Student: The target is an MmcQ/YjbR family DNA-binding protein from Planctomycetota: MSPSAYRKLALALPETIEHEHMGHPDFRVGGRIFATLRPDAGLGMVRLFPAQQAEFVTQAPKVFSPVPGGWGQRGATYILLKPARAASVKAALLTAWLNTAPAKLIKKFQSGQ

The starting antibody Fv, numbered sequentially along each chain, is: VH: QVQLQESGPGLVAPSQSLSITCTVSGFSLTLFGVNWVRQPPGKGLEWLGMILLLGSTSYNSALKSRLSISKDNSKSQVFLKMNSLHTDDTARYYCARLNFRGLDYWGQGTTLTVSS VL: DIVLTQSPASLSASVGETVTITCRASGNVYKYLAWYQQKQGKSPQLLVYYADNLEDGVPSRFSGSGSGTQYSLKINSLQPDDFGSYYCQHIYSAVFTFGGGTKLEIK

Predicted starting complex, target first:
């Protein structure tokens, strides 16, 4: 998928705000980053916890990989956008959003389903 | 509201197999993992295994040759199977929802007695 | 697999006392450690997550701490409602484990 398509999927999540820092978009909910985008590298990044990261990497190793070093050991996960399918990226972004969003917002999201 | 409810056979003979169903409501199995945990009478909690949001499973290393966890997302059900039962498998069996914080919602548990 | 060694196995204390329960991991769990309370005849309830965050509705007299392989649960000003069993659990690796538990009895 394109970087533009990834950006649209991230912004579709409730109360998501886009920031820019050092030329890289980041996506926040409740003031905390849950995802980033590097358009020039064709990479997304999502904040997962380690068991979630292991699942995504195992299911689609050509798309998902741990961020190198301590960030990856704590679950930060790259998404290689070119081979990525929309369903996989939506699942990863929603998972990261659920890990990050304030509890009140999560309850509102779940009750609206 | 988030709820989990276990349903199992209650009493099973040794060497037979166990099947327990966890029925969930108030959340999607495509968004949260589910863990299985047991507690023998008067003893501590023992983690059995889990199934994660994409269907990946992992198991207690000592028990994994006898365990199988599966799910049906459309029916909101998670299944635990255990083969070759022993009297030591007598316990209360729980299912619990997994998120980044841990096991935040638990079922009431269902008791399994393994006796001849 | 990461083994959690919980101590003490049992503890008696008076109302108003402060108690500390420890959990040692056989490998680094990077603060992916939770604490649960189980009252007799009830399901476990999450108390603390990510080593030091209180779950909603948990009284502030509970606190968690630690990093790496060493973690603790502290209960200040012990109340009668606090007796029961306490378990640590890690959720860091692909295989989760519980500590052996601590039975807290009120004198």
């Amino acid at each position: 998928m394109s970087p533009s398509a990834y950006r649209k999927l991230a912004l579709a999540l409730p109360e998501t705000i886009e920031h820019e820092h050092m030329g890289h978009p980041d996506f926040r909910v409740g003031g905390r980053i849950f995802a980033t985008l590097r358009p020039d590298a064709g990479l997304g990044m999502v904040r997962l916890f380690p068991a979630q990261q292991a699942e995504f990497v195992t299911q689609a190793p050509k798309v998902f990989s741990p961020v190198p070093g301590g960030w990856g050991q704590r679950g930060a996960t790259y998404i290689l956008l070119k081979p990525a399918r929309a369903a996989s990226v939506k699942a990863a972004l929603l998972t990261a959003w659920l890990n990050t969003a304030p509890a009140k917002l999560i309850k509102k999201f779940q009750s609206g389903q | 509201q988030v709820q989990l409810q276990e349903s199992g056979p209650g009493l099973v003979a040794p060497s037979q197999s166990l099947s327990i169903t966890c029925t969930v409501s108030g959340f999607s199995l495509t968004l949260f993992g589910v863990n299985w945990v047991r507690q023998p009478p008067g003893k501590g909690l023992e983690w059995l295994g889990m199934i994660l949001l994409l269907g990946s499973t992992s198991y207690n290393s000592a028990l994994k040759s006898r365990l199988s966890i599966s799910k049906d997302n459309s029916k909101s059900q998670v299944f635990l199977k255990m083969n070759s039962l022993h009297t030591d498998d007598t316990a209360r069996y729980y299912c619990a929802r997994l998120n980044f914080r841990g096991l935040d919602y638990w079922g009431q548990g269902t008791t399994l007695t393994v006796s001849s | 697999d990461i083994v959690l060694t919980q101590s003490p196995a049992s503890l008696s204390a008076s109302v108003g006392e402060t108690v500390t329960i420890t959990c040692r991991a056989s490998g680094n769990v990077y603060k992916y450690l939770a604490w649960y309370q189980q009252k007799q005849g009830k399901s476990p309830q999450l108390l603390v997550y990510y080593a030091d965050n209180l779950e909603d509705g948990v009284p502030s007299r509970f606190s968690g701490s630690g990093s790496g392989t060493q973690y603790s649960l502290k209960i200040n000003s012990l109340q009668p409602d606090d007796f029961g069993s306490y378990y640590c659990q890690h959720i860091y690796s692909a295989v989760f484990t519980f500590g052996g538990g601590t039975k807290l009895e009120i004198k």

Tutor: Every structure and binding outcome here is predicted rather than measured.

Student: With H: and L: marking the heavy and light chains, and target residues unprefixed, is the candidate with H:L52->V and L:Y32->F predicted to bind less or more avidly than the start?

Tutor: Far less avidly. H:L52 originally packs against A51 and E55, while L:Y32 lies against F49 and P50 and hydrogen-bonds to the R74 backbone. The candidate has no reliable pose, so neither mutation can be singled out.

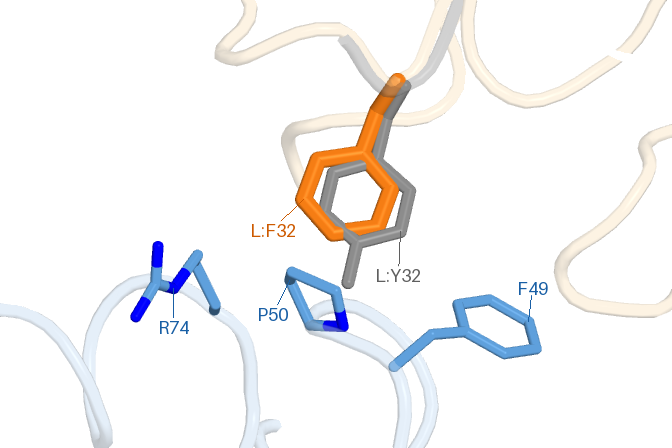
L:Y32->F laid onto the earlier pose near F49, P50 and R74, with the old side chain gray, the new one orange and target residues blue. Each close-up shows one of several predicted models, with close polar atoms joined by dashes; the discussion ignores those that don't recur across predictions.

Student: Are H:L53->I and L:Y32->N expected to make binding worse?

Tutor: No, it stays about equal, and the baseline stands. Isoleucine keeps leucine's backbone hydrogen bond to E55 and its packing against F56. Asparagine loses the tyrosine's contacts, while H:F32 gains one with Q110, so gains and losses may cancel.

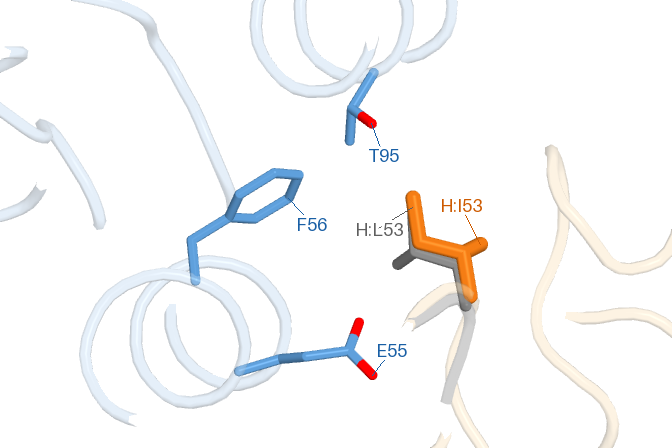
H:L53->I with E55, F56 and T95.

Student: Do H:F32->Y, H:L98->I and L:Y32->F undermine what the baseline does well in the model?

Tutor: No, they build on it and form the new baseline. H:Y32 still rests on the target's L98, and now also packs against and hydrogen-bonds to Q110, as its added hydroxyl would allow. H:I98 only grazes F49, where leucine packs. L:F32 keeps F49 and P50, trading the R74 hydrogen bond for packing. The credit belongs to the set, though carrying L:F32 successfully casts suspicion on H:L52->V in the first candidate.

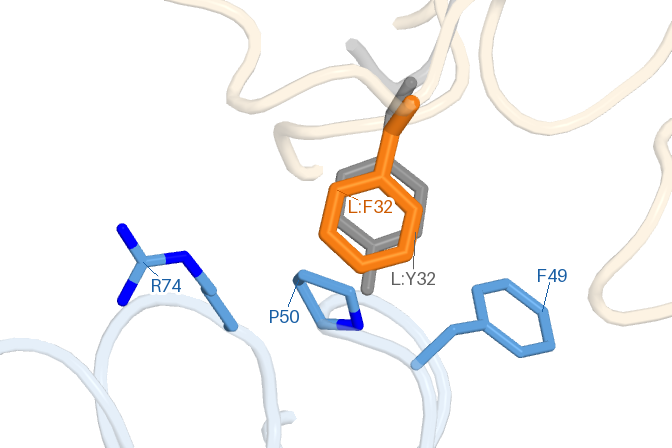
L:Y32->F with F49, P50 and R74.

Student: Does H:L53->P make the modelled association less stable?

Tutor: Yes, less stable, so it is dropped. The backbone hydrogen bond to E55 and the F56 packing disappear, as does the bond from H:S56 to Q59. Proline has no amide hydrogen to donate and restricts the backbone, which probably disturbs this loop's grip around E55.

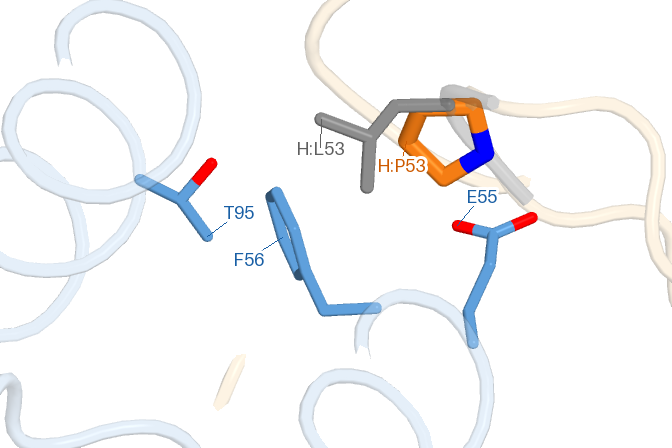
H:L53->P with E55, F56 and T95.

Student: Would H:N99->T give weaker or stronger predicted binding?

Tutor: Stronger, most likely, and it joins the baseline. Both asparagine and threonine merely brush F49 from CDR-H3, so the contacts don't explain the gain.

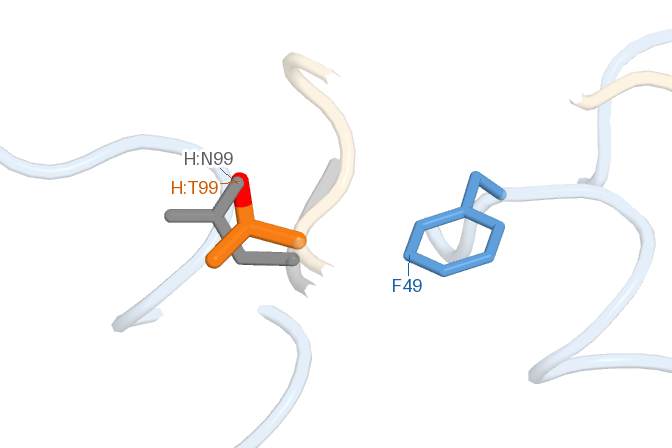
H:N99->T with F49.

Student: True or false: L:K31->D costs some predicted binding.

Tutor: False; binding is retained, and the baseline keeps its lysine. That CDR-L1 residue has no lasting target contact, whereas aspartate just reaches R74, and L:Y30 gains a backbone hydrogen bond to it. An acid near arginine looks attractive, but the touch may be too light to matter.

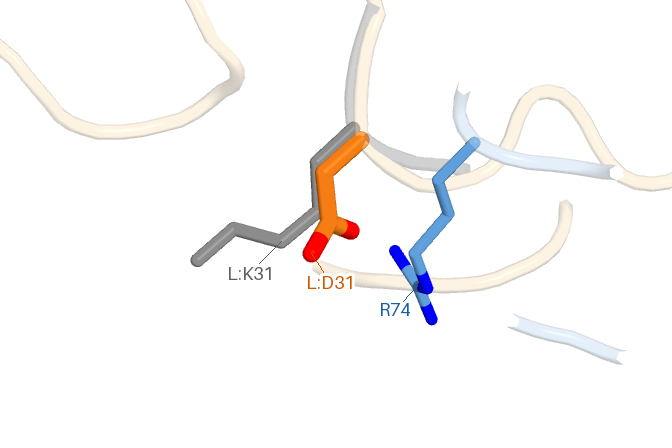
L:K31->D with R74.

Student: Is the H:L52->Y candidate predicted to bind less or more avidly than the baseline?

Tutor: Much less avidly, so leucine stays. Tyrosine still packs against A51 and E55, but H:L31 loses contact with the target's L98. I infer that this CDR-H2 position needs a close fit, and that the larger ring disturbs how the neighboring loop sits.

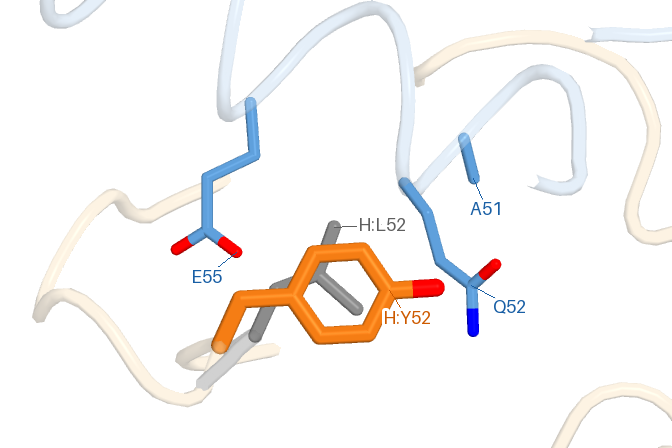
H:L52->Y with A51, Q52 and E55.

Student: Is a candidate with H:L31->F, H:L53->F and L:F32->L going to bind worse in the prediction?

Tutor: Yes, far worse, and it is discarded. In the baseline, H:L31 meets the target's L94 and L98, H:L53 holds E55 and F56, and L:F32 covers P50 and R74. No dependable pose emerges afterward. All three remain hydrophobic, which suggests shape matters, but the individual effects are unknown.

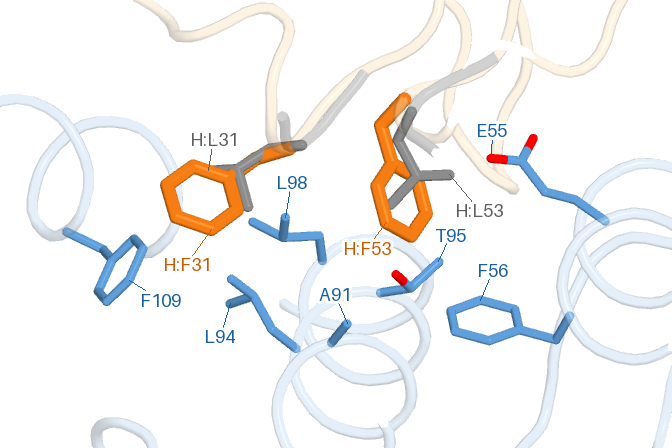
H:L53->F and H:L31->F with nearby target residues, including E55, F56, L94 and L98.

Student: Do H:R97->N, H:F100->V and L:I91->L undermine the baseline's predicted binding?

Tutor: Yes, severely, and none is kept. Valine still packs against the target's F49 and N99, like phenylalanine. The other two mutations remove only faint contacts, H:R97 with Q110 and L:I91 with F49. That hardly explains so large a drop; those residues might help support the loops.

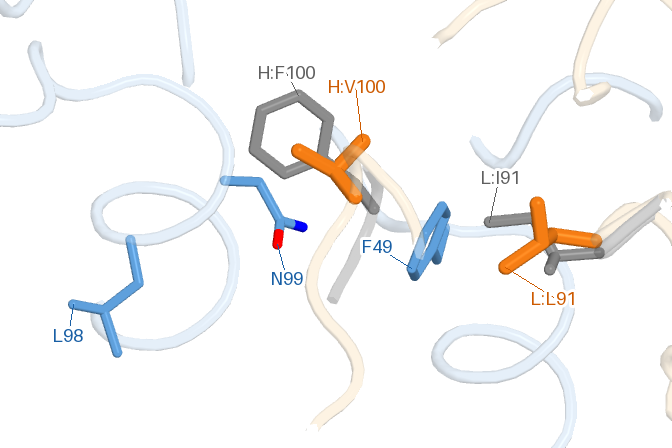
H:F100->V and L:I91->L with the target's F49, L98 and N99.

Student: Do H:Y32->E, H:S56->Y and H:I98->E make the computed association less stable?

Tutor: Yes, and the baseline stands. H:E32 keeps the Q110 hydrogen bond but loses the ring's packing. H:Y56 packs against A54 and E55 and keeps the backbone bond, but loses serine's other bonds to E55 and Q59. H:E98 loses touch with F49. The pose shifts: CDR-H3 finds some new contacts, but H:L31 leaves the target's L94 and L98. Losing that hydrophobic cover plausibly contributes.

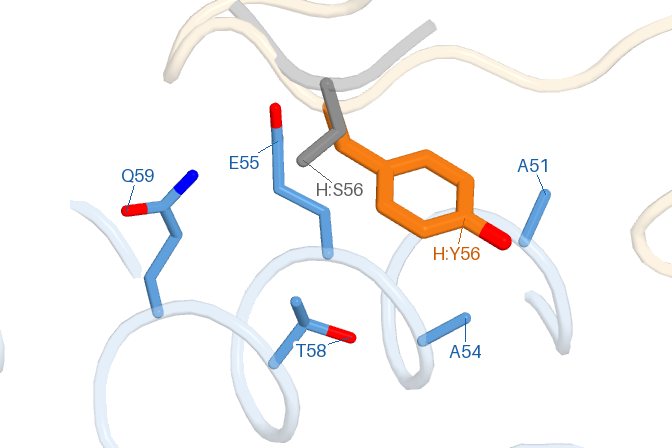
H:S56->Y with A51, A54, E55, T58 and Q59.

Student: Would H:F27->V with H:L52->F be expected to bind more weakly or more strongly?

Tutor: More weakly, most likely, so both are dropped. H:27 only skims Q110 either way. H:F52 adds F49 and Q52 to leucine's contacts, yet H:S56 loses a hydrogen bond to E55. As with tyrosine, a ring here may unsettle its neighbors, although this pair doesn't isolate the effect.

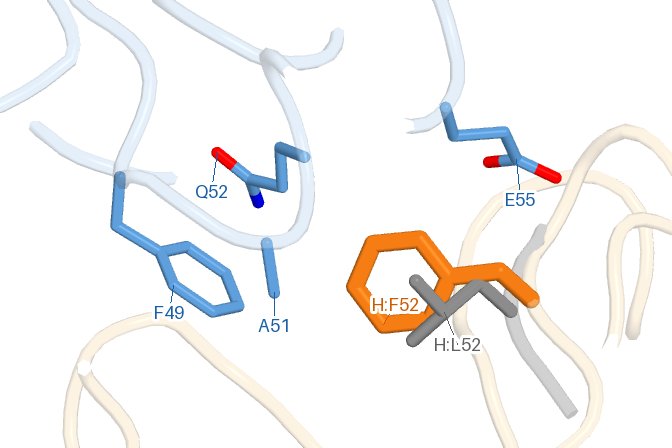
H:L52->F with F49, A51, Q52 and E55.

Student: True or false: H:F27->R and H:R101->L cost predicted binding.

Tutor: True, a great deal is lost, and the baseline stays. Only marginal contacts vanish, H:F27 with Q110 and H:R101 with A103, too little to explain it. Phenylalanine at H:27 often supports CDR-H1 from within, so a charge there might distort the loop.

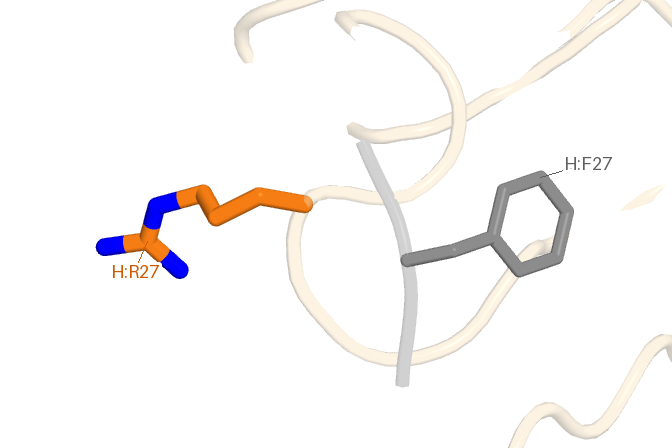
H:F27->R, with the old binder laid onto the new pose and no target residue close enough to draw.

Student: With H:L54->F and H:S56->N, is predicted binding less or more avid?

Tutor: Far less avid, so neither carries forward. Phenylalanine keeps leucine's contacts with E55, F56 and Q59. Asparagine keeps the backbone bond and packing at E55 but loses serine's other hydrogen bonds to E55 and Q59, and H:L31 comes off the target's L98. Both replacements tried for this serine lose those bonds, suggesting its small hydroxyl fits particularly well, though neither comes alone.

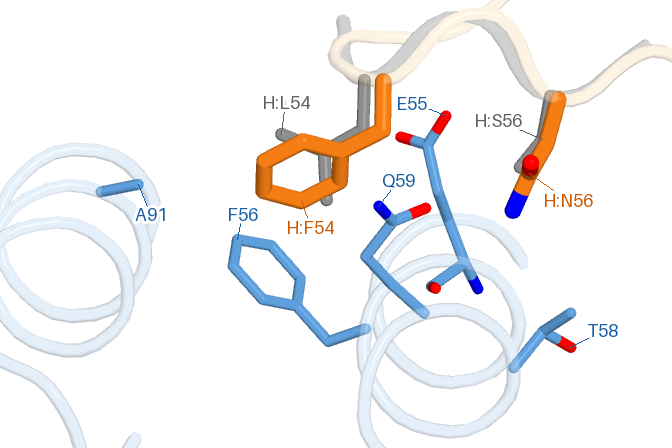
H:L54->F and H:S56->N with E55, F56, T58, Q59 and A91.

Student: Are H:L52->K, H:L54->H and H:G55->R expected to worsen binding?

Tutor: Yes, greatly, and they are discarded. In the baseline, both leucines pack against E55, and H:L54 and H:G55 bond to it through their backbones. The candidate yields no trustworthy pose. Positive charges might seem to suit a glutamate, but they probably cannot replace this compact arrangement.

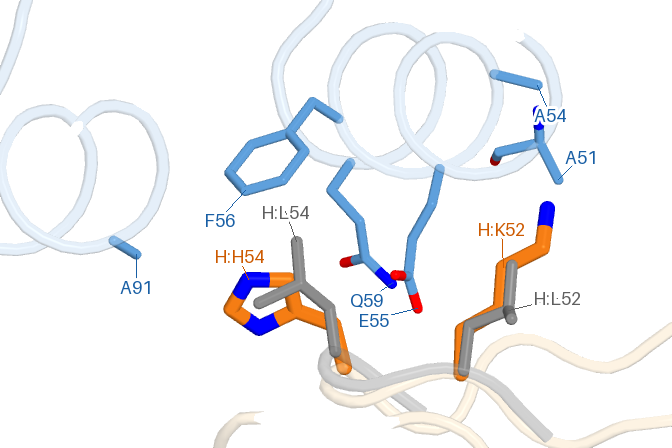
H:L54->H and H:L52->K laid onto the earlier pose, with target residues including A51, E55, F56 and Q59.

Student: Do H:F100->E and L:A94->V undermine what the baseline achieves in the model?

Tutor: No, they build on it, and both are kept. Glutamate still packs against the target's F49 and N99, presumably through its methylene groups. L:V94 just reaches A51 and A54, where alanine has no steady contact, and H:I98 now packs against F49. Either mutation could drive the gain.

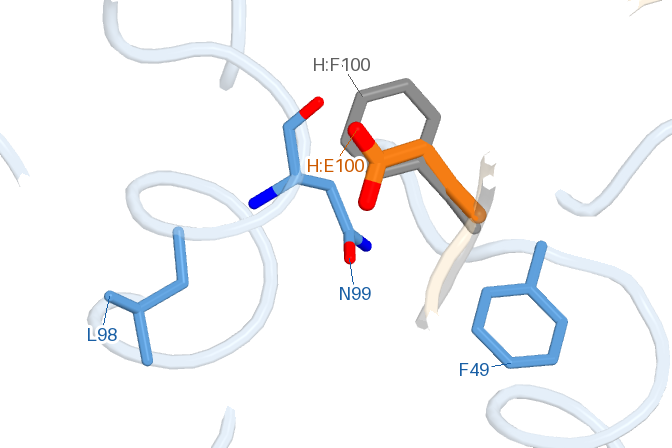
H:F100->E with the target's F49, L98 and N99.

Student: Which design is best overall?

Tutor: That last candidate, with a confidently modelled interface and far better predicted binding than the start. It carries H:F32->Y, H:L98->I, H:N99->T, H:F100->E, L:Y32->F and L:A94->V: VH: QVQLQESGPGLVAPSQSLSITCTVSGFSLTLYGVNWVRQPPGKGLEWLGMILLLGSTSYNSALKSRLSISKDNSKSQVFLKMNSLHTDDTARYYCARITERGLDYWGQGTTLTVSS VL: DIVLTQSPASLSASVGETVTITCRASGNVYKFLAWYQQKQGKSPQLLVYYADNLEDGVPSRFSGSGSGTQYSLKINSLQPDDFGSYYCQHIYSVVFTFGGGTKLEIK

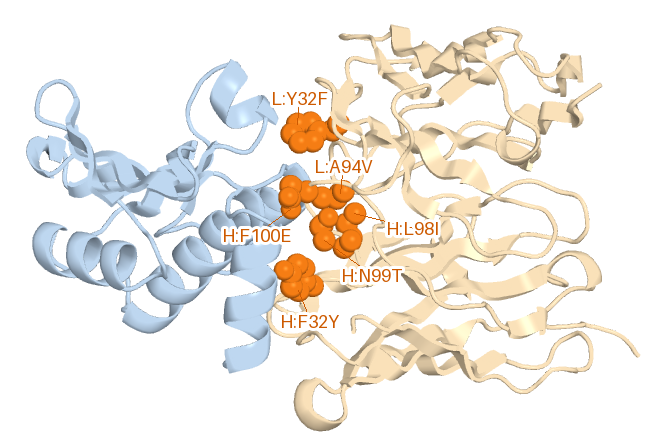
The final complex, with the target pale blue, the binder pale orange and side chains that differ from the start as orange spheres.

Student: What does this target want from a binder?

Tutor: The predictions favor an intact CDR-H2 around the helix bearing E55: leucine at H:52 and H:54, leucine or perhaps isoleucine at H:53, glycine at H:55 and serine at H:56. Backbone hydrogen bonds hold E55, serine bonds to E55 and Q59, and the leucines cover A51 and F56.

On the target's L94 and L98, they favor H:L31, with H:Y32 adding packing on L98 and a hydrogen bond to Q110. Around F49, the best design uses H:I98 and H:E100, so H:100 need not be aromatic, while threonine at H:99 helps for unclear reasons. The light-chain rings L:Y30, L:F32, L:Y92 and L:F96 cover P50, A51, Q73 and R74.

The predictions argue against proline at H:53 and tyrosine at H:52. Less certainly, because the mutations come in groups, they discourage other bulky or positively charged replacements in CDR-H2, and changes to lightly contacting residues such as H:F27, H:R97, H:R101 and L:I91.